Client: The target is a viral histone-like protein from Mycoplasmopsis. How can a small binder cover a site so rich in greasy side chains while accommodating the charges among them?

Target: MTKKEFIAQVAERAQFTPKEVEKVFDSMVFVLKEQLIAEEKVQLSHLGIFSTVIKQERTITNRFTGAEQVVPQKRVIKYKPSKYLRETVDIRND

Starting minibinder: MSEEKIEEMILYAGGAEMLGERKEDLKEEIREESDDEEEIKREEERLQRLYDAFMEVALEFMKEIMADS

Consultant: It begins by laying two helices across the site. Every structure and outcome here is predicted, and none rests on a binding measurement.

Client: Take the binder mutations M18I and F61Y. Met18, in helix 1, touches target Val31 and Leu32; Phe61, in helix 2, touches target Met1.

Consultant: This variant ranks better and becomes the best design so far, the basis for further mutations. Ile18 adds target Met28, Tyr61 stays against Met1, and binder Tyr12 gains hydrogen bonds to the target's backbone. Branched isoleucine may fit its greasy patch more closely, though either mutation could be responsible.

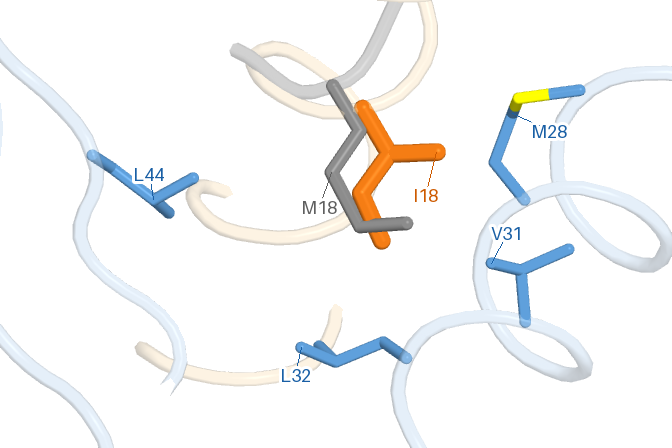
M18I by target Met28, Val31 and Leu32, with the old side chain gray, the new orange and target residues blue. Only one of the repeated predictions is pictured each time, with dashes for its possible hydrogen bonds; some don't hold up in repeat predictions, and the text doesn't count them.

Client: What about E8R and I10K in helix 1? Glu8 grazes target Met1, while Ile10 rests on target Phe50 and Ile77.

Consultant: They rank far worse, with no reliable placement of the binder. Burying lysine's charge among hydrophobic residues is a plausible cause.

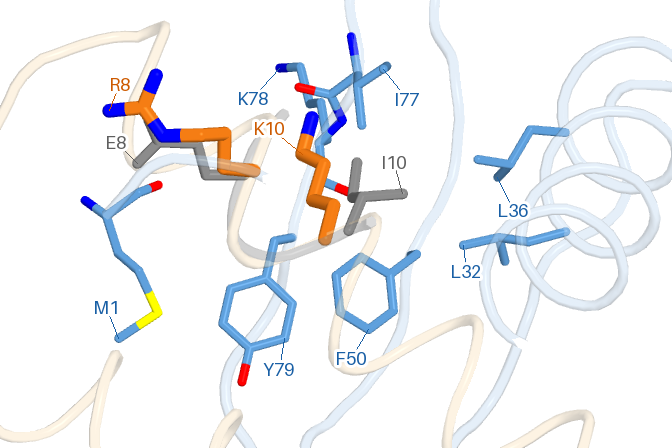
I10K and E8R overlaid on the earlier pose, near target Met1, Phe50 and Ile77.

Client: And I6M, E7F, V57H and E60Y? Ile6 and Glu7 lack steady contacts. In helix 2, Val57 meets target Met1, Phe6, Gln9, Val10 and Arg13, and Glu60 pairs with that arginine.

Consultant: The set is expected to hurt badly, and the complex becomes uncertain. Histidine may crowd valine's niche, and tyrosine cannot preserve the salt bridge.

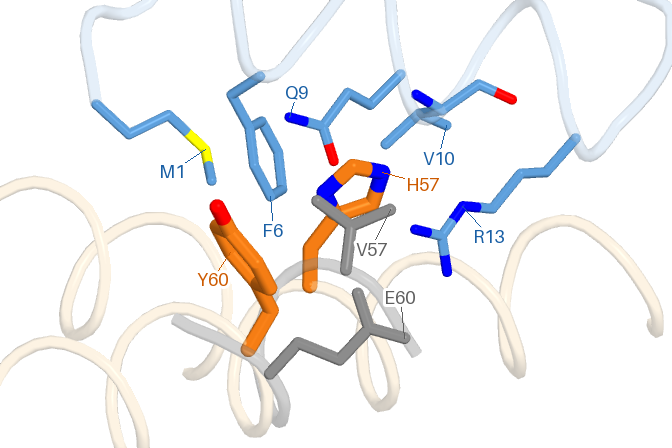
V57H and E60Y overlaid on the earlier pose, near target Phe6, Val10 and Arg13.

Client: Suppose V57S changes that same valine, while Y61L replaces the ring against target Met1?

Consultant: That ranks far worse, without a dependable structure. Small, polar serine probably covers the hydrophobic niche poorly, although losing the ring may also matter.

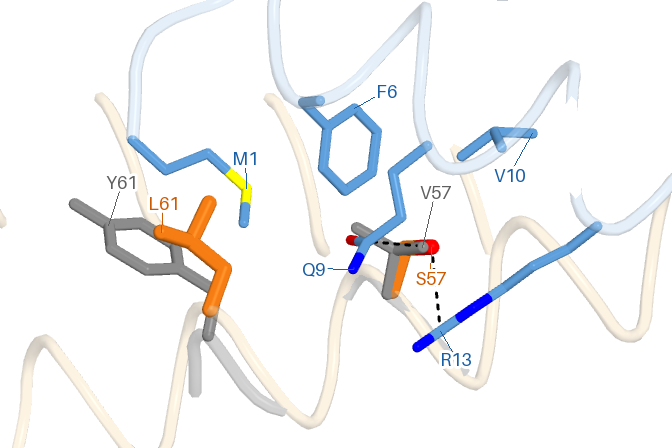
V57S and Y61L beside target Met1, Phe6 and Val10.

Client: Consider L19F, K23V, Y61W and M66F. On the target, Leu19 touches Val24 and Met28, Tyr61 touches Met1, and Met66 touches Leu85 and Val89. Lys23 has no regular partner.

Consultant: The ranking is about level, so none is kept. Trp61 adds target Phe6, both phenylalanines inherit the old partners, and Val23 stays free. Binder Tyr12 loses its added hydrogen bonds, perhaps offsetting the extra packing.

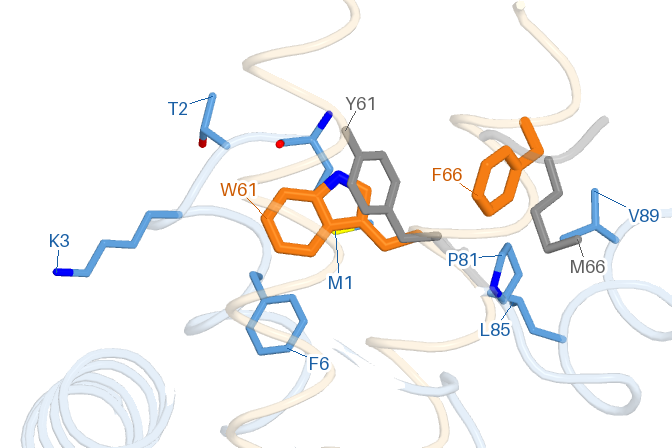
M66F and Y61W with target Met1, Phe6, Leu85 and Val89.

Client: How do G14N, F54S and M66L fare? Gly14 skims target Leu32 and Leu44, Phe54 sits among target Phe6, Val10, Val21, Val24 and Phe25, and Met66 meets target Leu85 and Val89.

Consultant: They rank far worse, and no clear binding mode emerges. I suspect that removing the Phe54 ring leaves a hydrophobic cavity, but that mutation is not isolated.

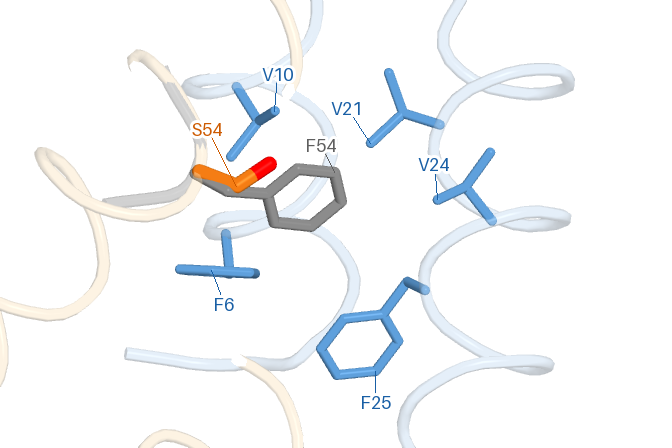
F54S overlaid on the earlier pose, among target Phe6, Val21, Val24 and Phe25.

Client: What of G14Q and V57A, at the glycine near target Leu32 and the valine against target Val10?

Consultant: They are expected to hurt greatly, leaving the contacts unresolved. Glutamine may need more room than exists, while alanine may fill too little.

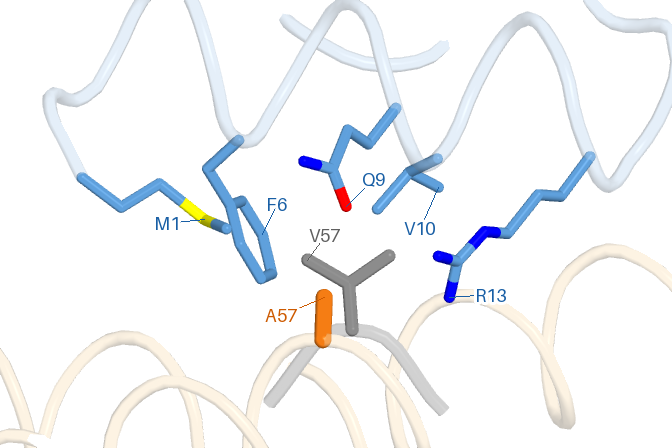
V57A near target Phe6, Val10 and Arg13.

Client: And E17T with L59M? Glu17 lies against target Leu44 and Leu47 and hydrogen-bonds to the His46 backbone; Leu59 brushes target Leu47.

Consultant: The ranking hardly moves, and neither is retained. Thr17 keeps only target Leu44, while Met59 reaches target Tyr84 and Leu85. Loss and gain may cancel.

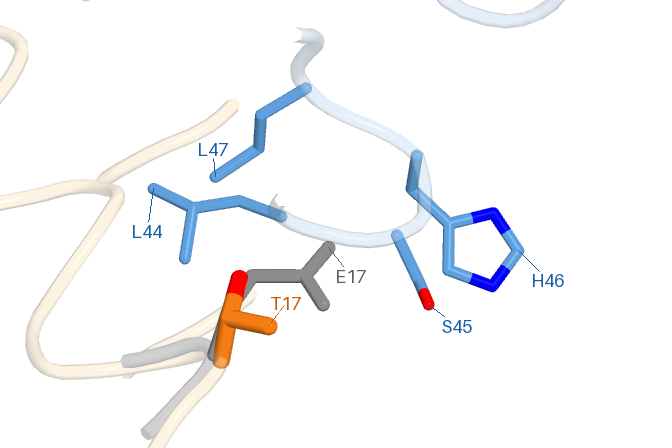
E17T beside target Leu44, Ser45, His46 and Leu47.

Client: Take A13M, G14I, R49F and K63N. Ala13 touches target Leu47, Gly14 skims target Leu32 and Leu44, Arg49 grazes target Ala14, and Lys63 meets target Thr88.

Consultant: This variant ranks far worse and cannot be placed reliably. Every enlargement of Gly14 has accompanied a steep drop, suggesting tight space under helix 1, though always alongside other mutations.

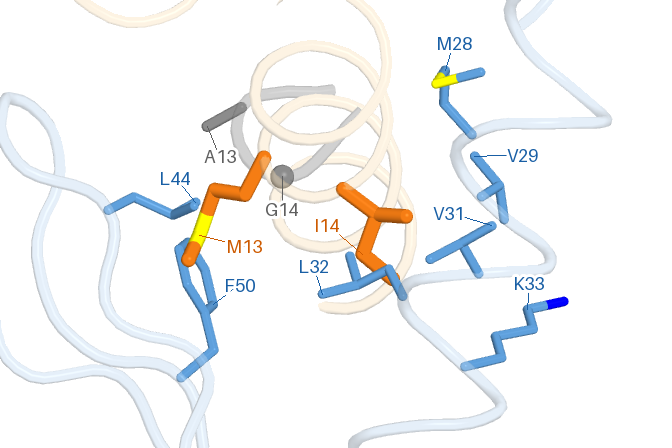
A13M and G14I overlaid on the earlier pose, near target Leu32, Leu44 and Phe50.

Client: What happens with E3Y, A53W and K63L? Glu3 has no steady partner, Ala53 nestles against target Val10, Arg13 and Ala14, and Lys63 meets target Thr88.

Consultant: They are expected to hurt severely, with no trustworthy pose. Tryptophan is probably too bulky for a space that suits alanine.

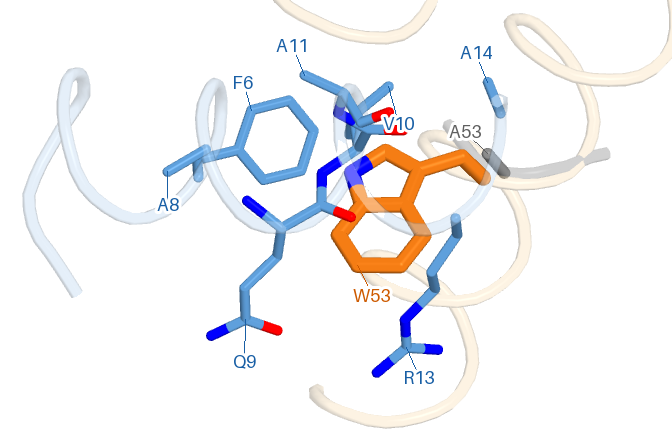
A53W overlaid on the earlier pose, against target Val10, Arg13 and Ala14.

Client: How about I6M and L11E in helix 1? Ile6 makes no lasting contact, and Leu11 touches target Val29.

Consultant: The pair ranks better and is carried forward. Met6 reaches target Tyr79, while Glu11 keeps target Val29 and forms a salt bridge with Lys33. Glutamate seems suited to this border, offering carbons to the valine and charge to the lysine. I6M also appeared in a far worse variant, where its companions were probably to blame.

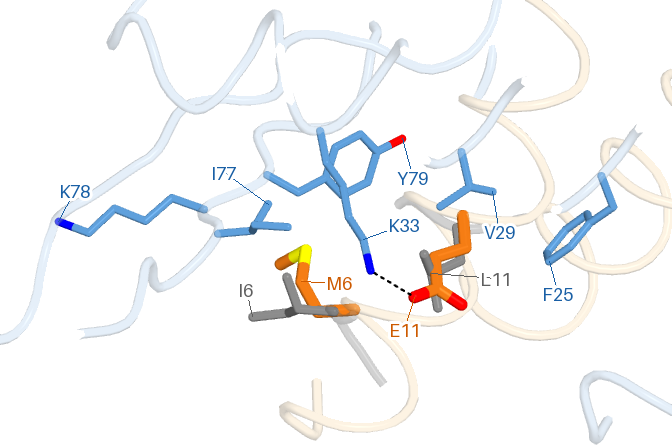
L11E and I6M with target Val29, Lys33 and Tyr79.

Client: Then E11F and L19V? Glu11 holds that salt bridge, and Leu19 covers target Val24 and Met28.

Consultant: They rank far worse than the best design so far, leaving the pose in doubt. Phenylalanine cannot form the salt bridge, and valine may fall short of leucine's partners.

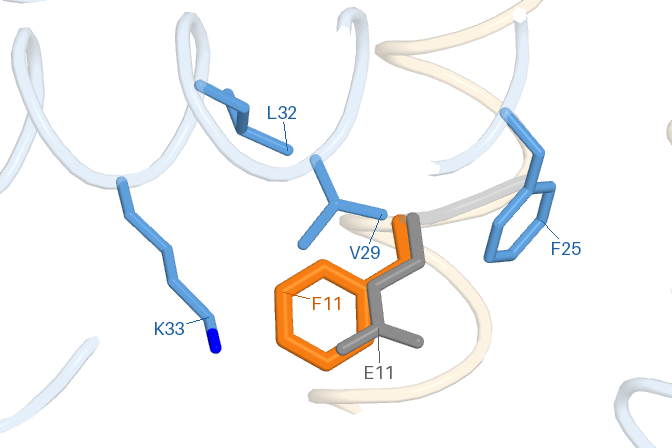
E11F near target Val29 and Lys33.

Client: Consider E8F, V57I and M62W. Glu8 grazes target Met1, Val57 meets target Phe6, Gln9, Val10 and Arg13, and Met62 contacts target Leu47, Tyr79 and Leu85.

Consultant: Together they are expected to hurt badly, and no convincing complex results. Isoleucine or tryptophan could overfill its site, even though both are hydrophobic.

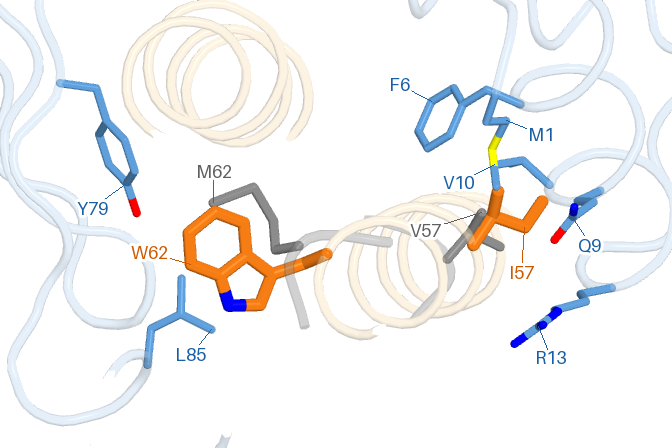
V57I and M62W overlaid on the earlier pose, near target Phe6, Val10, Tyr79 and Leu85.

Client: What about M1P, I10L, G15A and L59M? The binder's own Met1, in a loop, has no steady contact. Ile10 rests on target Phe50 and Ile77, Gly15 skims target Met28, Val29 and Leu32, and Leu59 brushes target His46 and Leu47.

Consultant: This ranks better, and all four stay. Leu10 keeps target Phe50 and trades Ile77 for Leu32 and Leu36. Ala15 meets target Phe25, Met59 settles on target Leu47, and Pro1 remains free. Modest hydrophobic adjustments plausibly fill gaps, but none can take sole credit.

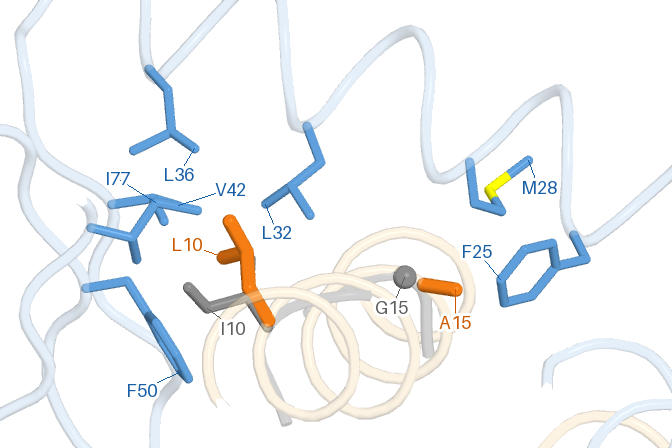
I10L and G15A with target Phe25, Leu32, Leu36 and Phe50.

Client: And A15M, L50M and A67E? Ala15 touches target Phe25; in helix 2, Leu50 covers target Phe16 and Val24, and Ala67 grazes target Val89.

Consultant: The variant ranks worse and is dropped. Yet Met15 adds target Phe6, Met28 and Val29, Met50 adds target Val21, and Glu67 lies against target Val89. These contacts don't explain the decline, though crowding or a charge beside valine might.

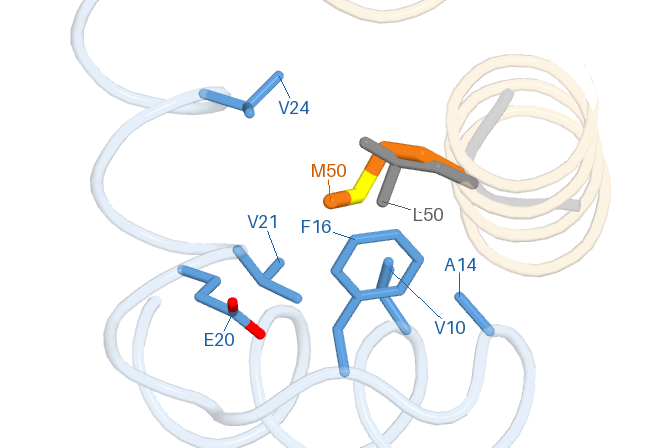
L50M among target Phe16, Val21 and Val24.

Client: How do A13G, Y51H and M62F compare? Ala13 now only skims target Leu44 and Leu47, Tyr51 has no steady partner, and Met62 touches target Phe50, Tyr79 and Leu85.

Consultant: They are expected to help, and are kept. Phe62 holds methionine's partners and adds target Leu47, while binder Met59 gains target Tyr84. Contacts at Gly13 and His51 are unchanged. A phenyl ring may suit this aromatic pocket better than bulkier tryptophan, though neither appears alone.

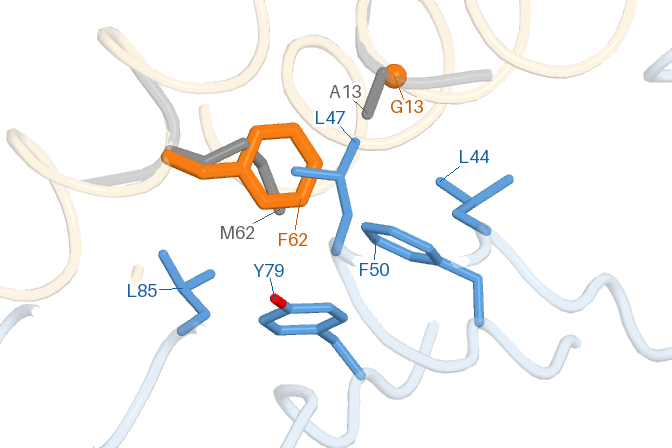
M62F and A13G with target Leu47, Phe50, Tyr79 and Leu85.

Client: Which design is best overall?

Consultant: That last variant, which ranks far better than the start and has a confidently predicted interface. It carries M1P, I6M, I10L, L11E, A13G, G15A, M18I, Y51H, L59M, F61Y and M62F.

Final sequence: PSEEKMEEMLEYGGAAEILGERKEDLKEEIREESDDEEEIKREEERLQRLHDAFMEVAMEYFKEIMADS

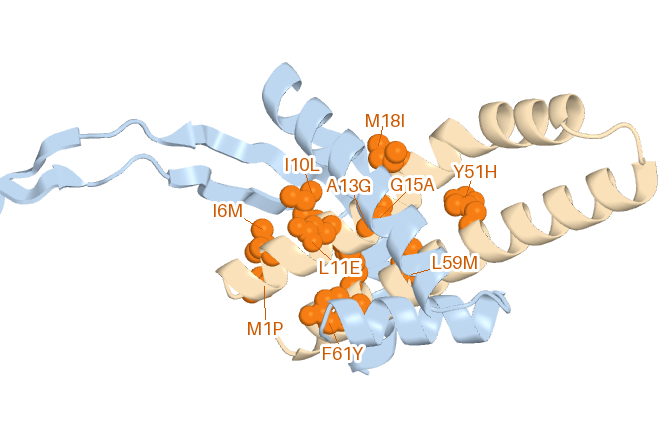
The final complex, with the target pale blue, the binder pale orange and side chains that differ from the start as orange spheres.

Client: So what does this target want from a binder?

Consultant: The predictions favor closely fitted hydrophobic side chains on both helices. In helix 1, that means Met6 against target Tyr79 and aliphatic Leu10 and Ile18 around target Leu32. In helix 2, it means Phe54 by target Phe6 and Phe25, Val57 against target Val10, and Phe62 by target Phe50 and Tyr79. Polar groups complete the modelled interface: binder Glu11 pairs with target Lys33, binder Glu56 and Glu60 with target Arg13, and binder Tyr12 and Tyr61 hydrogen-bond to the target's N-terminal backbone.

They also favor keeping binder positions 14, 15 and 53 small, and avoiding a charge at 10, a small polar residue at 54, or replacements for Val57. Because the mutations come in groups, each of these preferences remains an inference.